# Substitutions in a minibinder against deoxyribose-phosphate aldolase

The target was deoxyribose-phosphate aldolase from Dictyoglomus turgidum.

Target sequence: MNRYELAQKIDHTLLRPNISLLDIERLCNEAKEFGFYSVCINPYYIPYAKELLKDTKVKICTVIDFPLGASTTSMKVYQVRESLKLGAEEFDMVINIGALKDKKRDYLISEIREVVKAAEGKVVKVIIETCYLTDEEKIYATEIIKEGGAHFVKTSTGFGPQGATVQDVRLLKSIAGNDLKVKASGGIRTFEQALEMINAGADRIGTSSGVSIINGLGK

Starting binder sequence: QSDAERQRNDRDYADMALRFVRFMKENGGDAAKARALIAELRAEYSDNMDVFELFREFAEDRIRRAQ

Predicted complex (target, then binder):
């Protein structure tokens, strides 16, 4: 796998609450320089990133009901609609983890369908926060996401006590099959860690360390 | 590795993982019974040992955590 191929699997991420417009500018400049697939940012920054990335191939990914996922369906839909208007092209929504543990299957499928509909054909990724789930719940969540028609299952917000693991990525990908892609995120900082996730079945990597990962290729 | 080989490996891993996860839930995480299932799966998947070894690492880790 060459440098460009690796960069095209990276959603270059900055989601900390204590950042500035200069940090977003640096993120966007890095995405352009290294050829990252997207920047992943909070919705407030979408218009600024859109201006910086105009005339480029870099996509804008945002987060929905992030990081807790416990808002109502209508609140999640509203966030998608507003972010789409601002220029978002991909939407990383946090699943209602409590509803998952309560086994509210129809509620979760309906919510995902409404979010997908609101995204108007743009990519929807559903974050399940694997660190809070049993293996049975990871399988269950992945099946719900497939039935709901989202495009990715995503491991982690990056704000939980643990991020992606190779075993979780492999489990999610094996259930996802060809119908659903996998995004690994949370704690992926080195080229070796990114490569392990890709080899386990990750189709996308969410990381704030995209530059370090790319610079680690070939060492 | 071809797309077809990758898809087969994903299906084989999924079958082993699903049967193991269900088994662990139904048997209260019993380590001896879980290892008996692992041995049965090793025999069943003897023609795809690379994928079986990835599954075994997962299964042994989960047995360890259940103790």
């Amino acid at each position: 796998m060459n440098r460009y191929e690796l960069a095209q699997k990276i959603d270059h991420t900055l989601l900390r609450p204590n950042i500035s417009l200069l940090d977003i500018e640096r993120l966007c400049n890095e995405a352009k320089e290294f050829g990252f697939y997207s920047v992943c940012i909070n919705p407030y920054y979408i218009p600024y990133a859109k201006e910086l990335l105009k005339d480029t191939k870099v996509k804008i990914c945002t987060v929905i009901d992030f990081p807790l996922g416990a808002s109502t369906t209508s609140m999640k839909v509203y966030q998608v609609r507003e972010s789409l208007k601002l220029g978002a092209e991909e939407f990383d929504m946090v699943i209602n983890i409590g509803a998952l543990k309560d086994k509210k299957r129809d509620y979760l499928i309906s919510e995902i369908r409404e979010v997908v509909k609101a995204a108007e054909g743009k990519v929807v990724k559903v974050i399940i926060e694997t660190c809070y789930l049993t293996d049975e719940e990871k399988i269950y969540a992945t099946e719900i996401i497939k039935e709901g028609g989202a495009h990715f299952v995503k491991t982690s917000t990056g704000f939980g006590p643990q991020g992606a693991t190779v075993q979780d990525v492999r489990l999610l990908k094996s259930i996802a099959g060809n119908d659903l892609k996998v995004k690994a995120s949370g704690g992926i900082r080195t080229f070796e860690q990114a490569l392990e996730m890709i080899n386990a079945g990750a189709d996308r990597i969410g990381t704030s360390s995209g530059v370090s990962i790319i610079n680690g290729l070939g060492k | 590795q071809s797309d077809a080989e990758r898809q087969r490996n994903d299906r084989d891993y999924a079958d082993m993982a699903l049967r193991f996860v269900r088994f662990m839930k139904e048997n209260g995480g019993d380590a001896a019974k879980a290892r008996a299932l692992i041995a049965e799966l090793r025999a069943e998947y003897s023609d795809n040992m690379d994928v079986f070894e990835l599954f075994r690492e997962f299964a042994e880790d989960r047995i360890r955590r259940a103790q």

All structures and binding outcomes described here came from computation, not from experiment.

## Step 1: A to R at position 14, E to N at position 57

These substitutions were predicted to be harmless but brought no gain, so the starting design remained the parent sequence. In the binder's first helix, A14 had rested against target S174, and the longer arginine also reached I175. In the third helix, N57 made a backbone hydrogen bond to target Q167. Binder K25 lost its salt bridge with target E136, perhaps offsetting these additions.

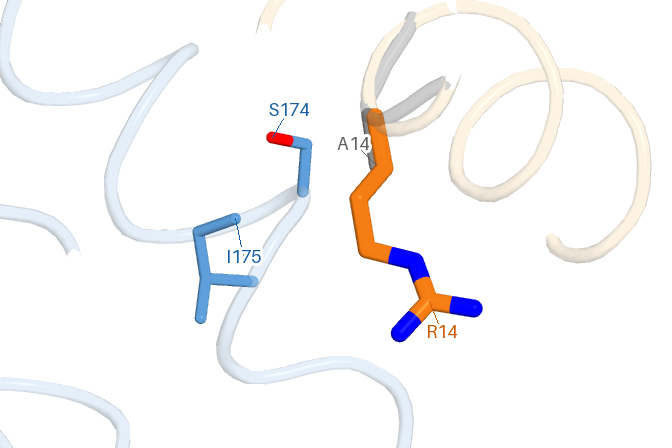
A to R at position 14, with the old side chain in gray, the new one in orange, and target S174 and I175 in blue. These views use one predicted model apiece and draw its polar contacts as dashes; some don't hold up in repeat predictions, and the text doesn't count them.

## Step 2: D to T at position 10, Y to E at position 13, R to H at position 62

The combination was predicted to be severely harmful and was discarded. The binder could no longer be placed reliably on the target. Its Y13 had packed against target R170 and S174, while its R62 had formed salt bridges with target D135 and D168. Glutamate lacks tyrosine's broad ring, and histidine is shorter than arginine and mostly uncharged, so either loss could have mattered.

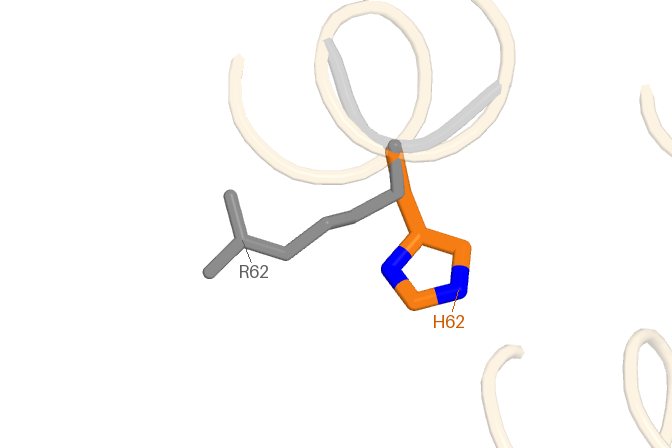
R to H at position 62, with the old binder overlaid on the new pose and no target residue near enough to draw.

## Step 3: Y to D at position 13, A to H at position 14, L to I at position 18

This set, too, was predicted to be very harmful and was dropped. With no dependable binding pose, only the old contacts offered clues. Aspartate removed the binder's ring beside target R170 and S174, and isoleucine reshaped the side chain that had covered target I139 and I175.

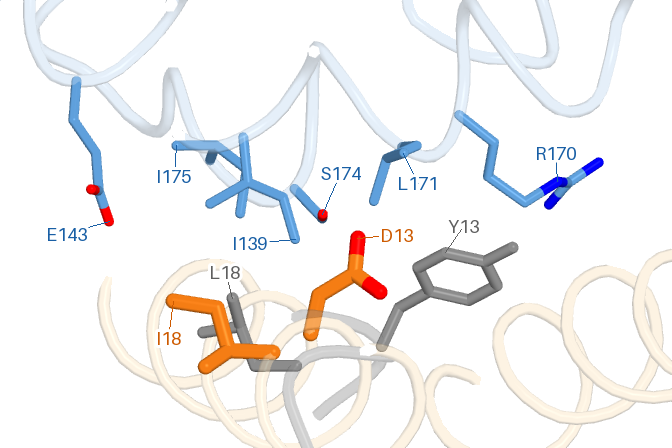
L to I at position 18 and Y to D at position 13, with target I139, E143, R170, L171, S174 and I175.

## Step 4: D to W at position 10, A to H at position 14

Introducing these two rings was predicted to be harmless, though without benefit, and the parent sequence stayed. Binder D10 had only grazed target K173 and S174, whereas tryptophan packed against both and against R170. Binder H14 hydrogen-bonded to the backbone of target S174 and reached I175. However, binder L18 and R62 lost their packing on target I175 and D135, respectively, suggesting an even trade.

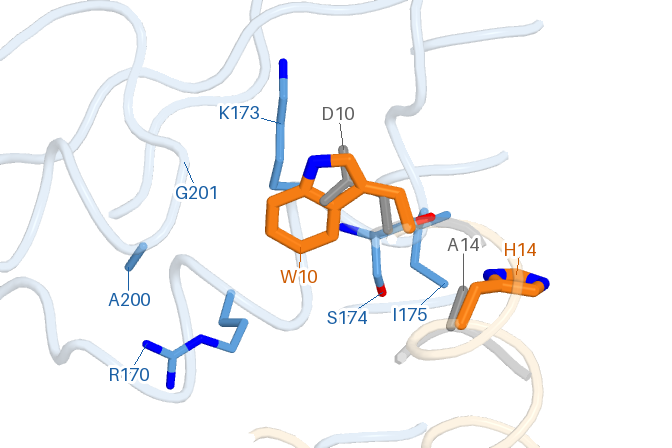
D to W at position 10 and A to H at position 14, with target R170, K173, S174, I175, A200 and G201.

## Step 5: A to S at position 14, L to H at position 54

The pair was predicted to be strongly harmful and was not kept. Binder A14 had lain against target S174, and binder L54 against target R170. Both replacements were more polar, but the variant had no trustworthy pose, and the old contacts did not explain so large an effect.

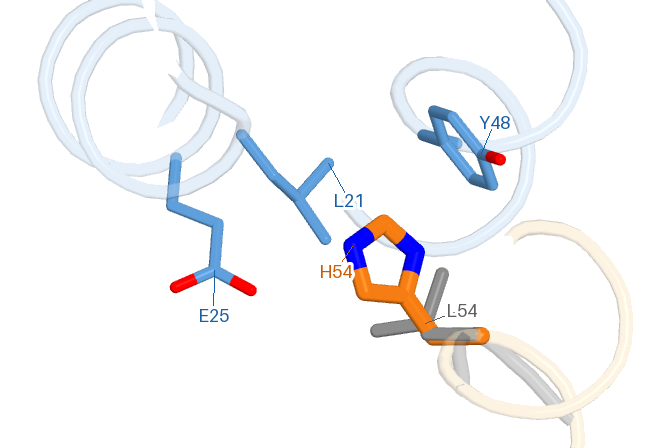
L to H at position 54, with the old binder overlaid on the new pose, beside target L21, E25 and Y48.

## Step 6: D to Y at position 10, A to I at position 17

Together these were predicted to be very harmful, and neither was carried forward. Binder Y10 gained packing on target K173 and G177, while binder I17 only brushed target I139, L171 and S174. Despite some gains elsewhere, the binder lost the packing of Q7 on target N178 and of L54 on target R170, along with the hydrogen bond from R62 to target Q167. The bulkier, branched isoleucine may have shifted how the helices sat.

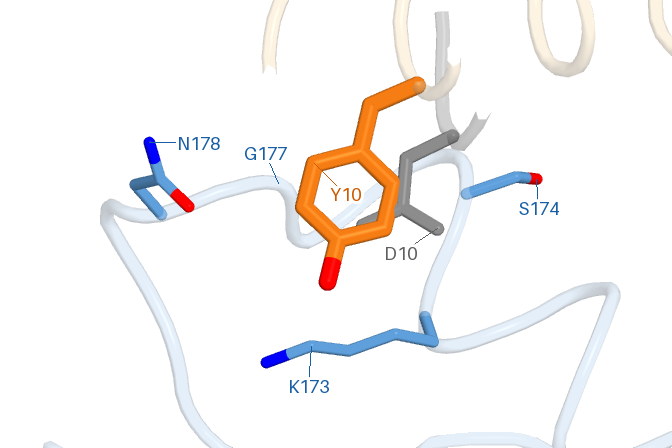
D to Y at position 10, with target K173, S174, G177 and N178.

## Step 7: D to Y at position 10, Y to F at position 13

This pair was predicted to be helpful, and the variant became the parent sequence. Where aspartate had made little contact, binder Y10 spread across target K173, S174 and G177. A flat ring can lie along a lysine's carbon chain and approach the backbone at a glycine. Binder F13 still packed on target R170 and S174, so that contact apparently needed no hydroxyl.

Binder F58 exchanged packing on target D135 for L171 and gained a backbone hydrogen bond to target Q167, while binder R62 lost its bond to that glutamine. Because Y10 also appeared in step 6, suspicion for that earlier decline fell on I17.

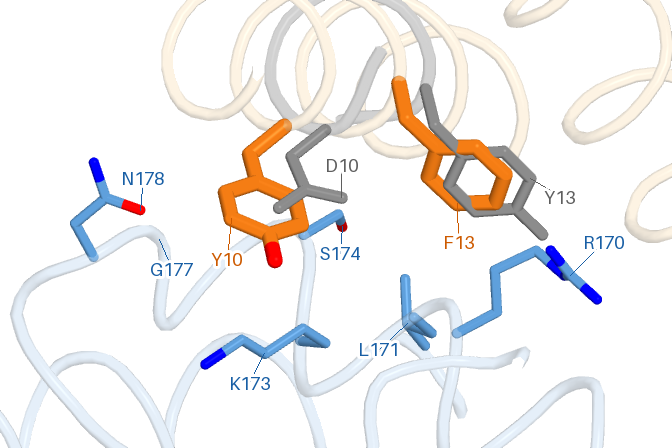
Y to F at position 13 and D to Y at position 10, with target R170, L171, K173, S174, G177 and N178.

## Step 8: L to Y at position 54, D to S at position 61

These substitutions were predicted to be harmful and were set aside. Binder Y54 packed on target R170 as leucine had, and binder S61 replaced aspartate's packing on target Q167 with a hydrogen bond. Meanwhile binder Y10 lost its packing on target S174 and G177, so changes in the third helix may have unsettled the first.

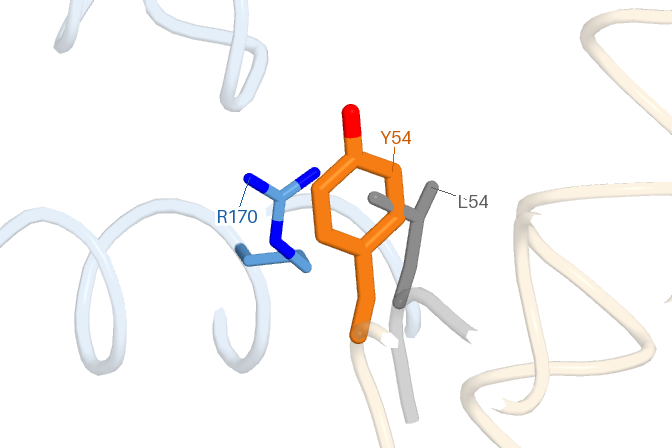
L to Y at position 54, beside target R170.

## Step 9: R to M at position 22, F to L at position 58, R to F at position 62

The trio was predicted to be severely harmful, leaving the parent sequence in place. No convincing pose emerged. Binder R22 had lacked a steady target contact, making the other substitutions likelier causes. Leucine removed the ring that had covered target Q167 and L171, and phenylalanine could not replace arginine's salt bridges with target D135 and D168.

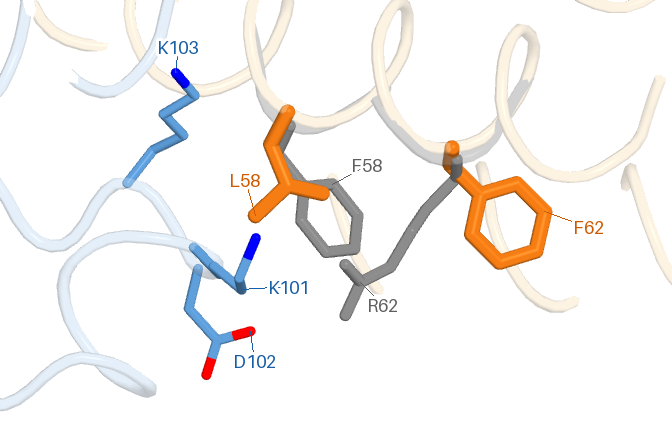
F to L at position 58 and R to F at position 62, with the old binder overlaid on the new pose, beside target K101, D102 and K103.

## Step 10: R to N at position 6, L to W at position 54

This combination was predicted to be harmful and was rejected. Binder position 6 only skimmed target N178 with either residue, and W54 kept the packing on target R170. Although binder E57 gained a salt bridge to that arginine, binder Q7, Y10 and L18 lost packing on target N178, S174 and I139, respectively. As in step 8, a large ring at position 54 may have disturbed the first helix.

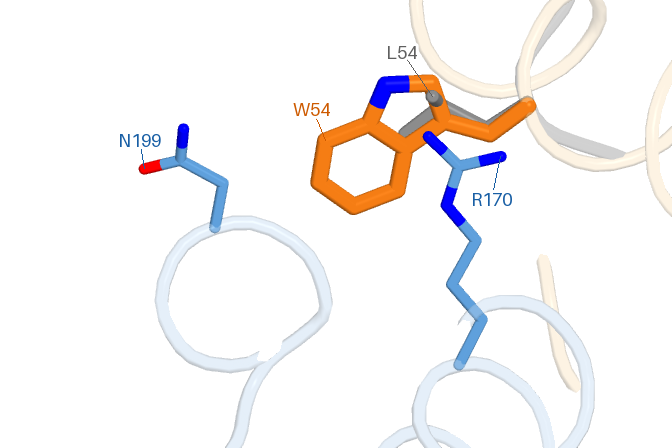
L to W at position 54, with target R170 and N199.

## Step 11: D to L at position 3, A to Y at position 14

The two substitutions were predicted to be harmless, but offered no advantage and were not retained. Binder L3 packed on target N178, which aspartate had scarcely reached. Binder Y14 kept alanine's contact with target S174, added I139 and I175, and hydrogen-bonded to E143. Binder K25 lost its packing on target E136, but the contacts did not clearly explain why so many additions brought no benefit.

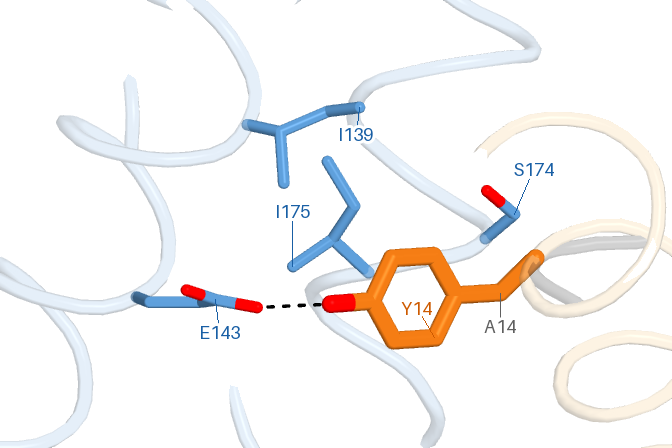
A to Y at position 14, with target I139, E143, S174 and I175.

## Step 12: Y to N at position 10, F to K at position 13, E to T at position 57

These were predicted to be highly harmful and were discarded. The binder's placement became uncertain once it lacked both rings that had covered target R170, K173, S174 and G177. Lysine may also have been repelled by this positively charged patch. Binder E57 had made only a glancing contact with target Q167, so its replacement seemed a less likely cause.

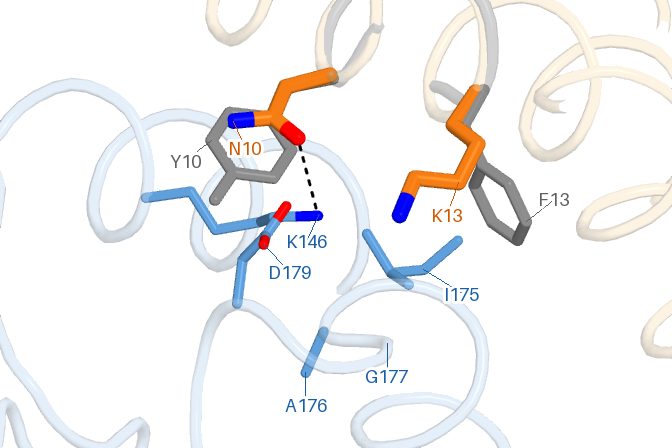
Y to N at position 10 and F to K at position 13, with the old binder overlaid on the new pose, beside target K146, I175, A176, G177 and D179.

## Step 13: Q to E at position 7, V to I at position 21, L to D at position 54

This set was predicted to be helpful, and all three substitutions entered the parent sequence. Binder D54 preserved the packing on target R170 and added a salt bridge, and binder E57 formed another to the same arginine. Binder E7 kept glutamine's hydrogen bonds to target N178 but not its packing. Binder I21 stayed against target D135 and E136 while losing I139. Charge pairing around target R170 was a plausible source of the gain, although no substitution was tested alone.

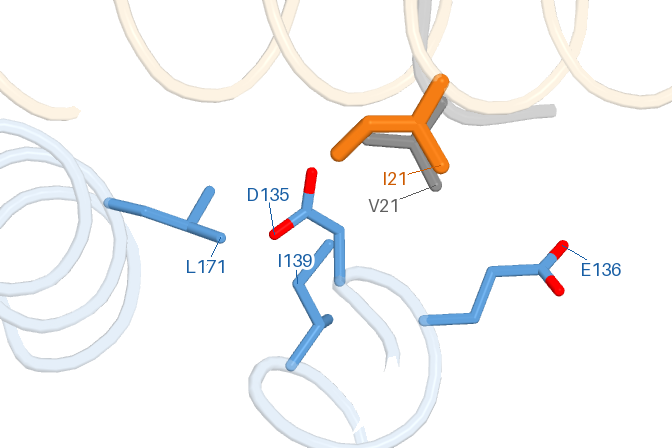
V to I at position 21, with target D135, E136, I139 and L171.

## Step 14: R to S at position 6, F to P at position 13, E to Y at position 57

In combination these were predicted to be very harmful, and none was kept. The variant had no well-defined pose. Proline removed the ring that had lain on target R170 and S174 and, lacking a backbone amide hydrogen, probably disrupted the binder's first helix. Tyrosine at position 57 also removed a charge that had paired with target R170.

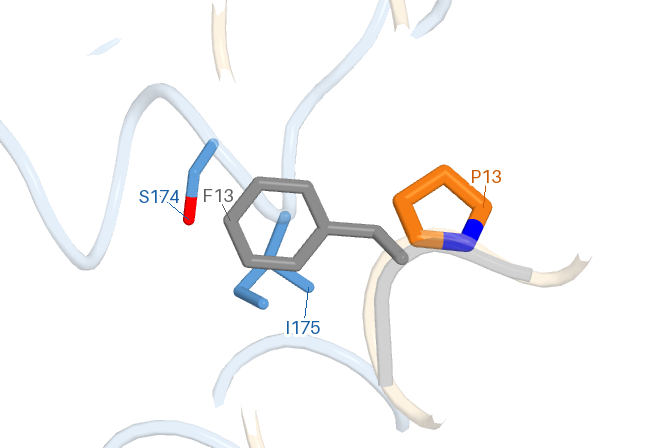
F to P at position 13, with the old binder overlaid on the new pose, beside target S174 and I175.

## Step 15: E to T at position 7, Y to W at position 10, D to L at position 54

The three were predicted to be harmful, so the parent sequence stood. Binder W10 kept tyrosine's contacts and added target N178. Binder T7 held a hydrogen bond to that asparagine but lost the one to its backbone, and binder D3 also lost its bond there. With leucine restored, neither binder position 54 nor 57 formed a salt bridge with target R170, consistent with that pairing having helped in step 13.

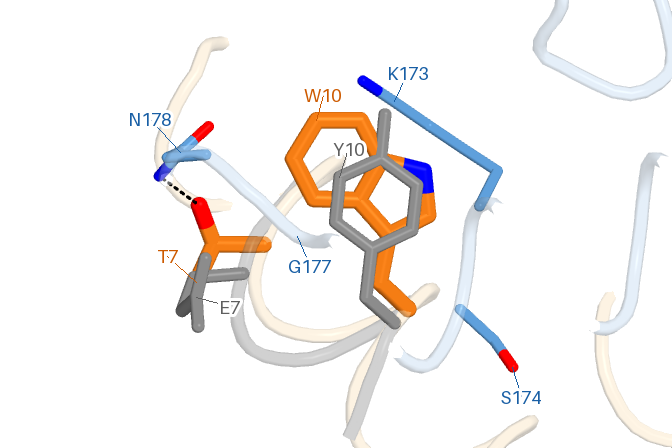
Y to W at position 10 and E to T at position 7, with target K173, S174, G177 and N178.

## Step 16: S to D at position 2, L to R at position 18

The pair was predicted to be helpful and gave a new parent sequence. Binder position 2 had no stable target contact before or after. Binder R18 kept leucine's packing on target I139 and added a salt bridge to E143. Arginine probably suited this spot because its carbon chain could cover a hydrophobic residue while its charged tip reached an acid. The gain came even though binder D54 lost its salt bridge with target R170.

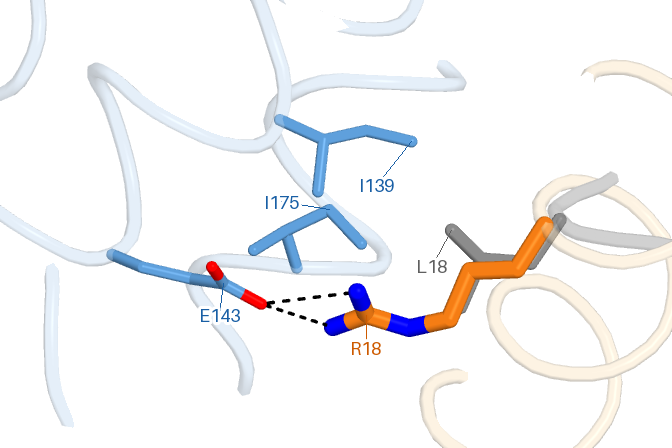
L to R at position 18, with target I139, E143 and I175.

## Step 17: E to T at position 7, Y to Q at position 10

These substitutions were predicted to be harmful and were dropped. Binder T7 hydrogen-bonded to target N178, which glutamate by now hardly reached, but binder D3 lost its backbone bond there. Binder Q10 packed only on target G177, giving up K173 and S174. Losing the ring's broad contact was a likely cost, and the return of binder D54's salt bridge with target R170 did not compensate.

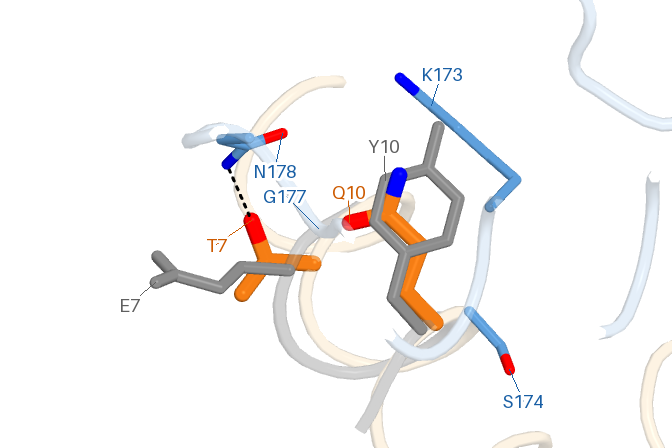
Y to Q at position 10 and E to T at position 7, with target K173, S174, G177 and N178.

## Step 18: E to Q at position 7, F to N at position 23, R to K at position 65

This trio was predicted to be harmless, about level with the parent sequence, which was retained. Binder Q7 recovered its packing and hydrogen bonds at target N178, while binder positions 23 and 65 had little or no target contact either way. Binder D54 regained its salt bridge with target R170, and binder I21 lost a contact it had acquired with target L171. Extra hydrogen bonds at the edge of the site apparently did not guarantee a gain.

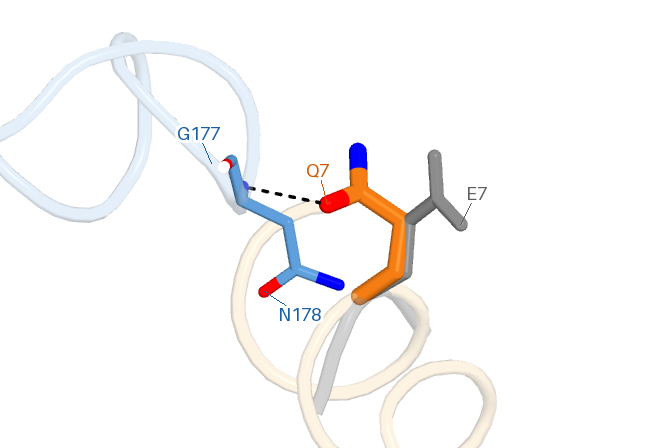
E to Q at position 7, with target G177 and N178.

## Step 19: F to V at position 13, F to Y at position 58

The pair was predicted to be severely harmful and was rejected. No reliable pose remained. Valine, small and poorly suited to helices, probably could not replace the ring against target R170 and S174. Tyrosine added a hydroxyl to the ring that had packed on target Q167 and L171, where it may have been costly to bury. The two effects could not be separated.

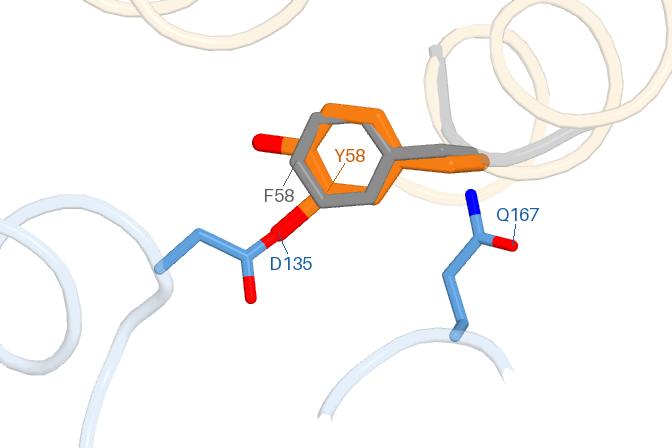
F to Y at position 58, with the old binder overlaid on the new pose, beside target D135 and Q167.

## The resulting design

The best design was the parent sequence from step 16, which combined the substitutions of steps 7, 13 and 16 and was predicted to be far better than the start.

Final binder sequence: QDDAERERNYRDFADMARRFIRFMKENGGDAAKARALIAELRAEYSDNMDVFEDFREFAEDRIRRAQ

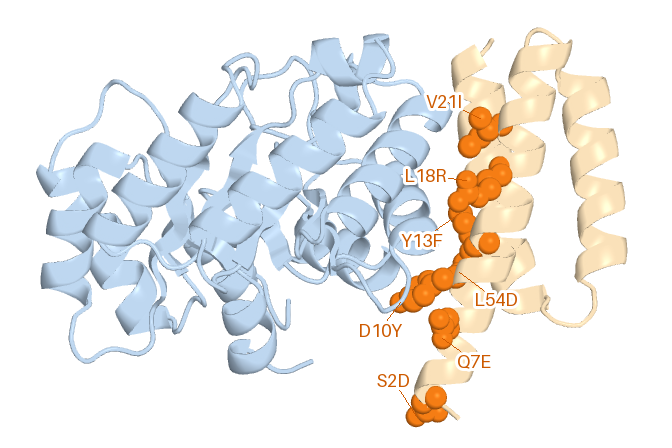
The whole final complex, with the target in pale blue, the binder in pale orange, and side chains that differ from the start as orange spheres.

## What the predictions favored for this target

On the binder's first helix, the predictions favored aromatic rings at positions 10 and 13, with tyrosine over target K173, S174 and G177 and phenylalanine against target R170 and S174. Farther along, the favored design placed R18 across target I139 and E143, the hydrophobic I21 against target D135, E136 and L171, and K25 in a salt bridge with target E136. Alanine sufficed at binder position 14, where larger residues added contacts without evident benefit.

On the third helix, the predictions favored complementary charges around a phenylalanine. Binder D54 and E57 faced target R170, binder F58 lay on target Q167 and L171, and binder R62 paired with target D135 and D168.

The predictions argued against non-aromatic residues at binder position 13, replacing F58 or R62, trading Y10 for a smaller polar residue, and placing rings at position 54 or isoleucine at position 17. Each of these was tried alongside other substitutions, so the warnings remained inferences, best supported where the pattern recurred, as it did at position 13.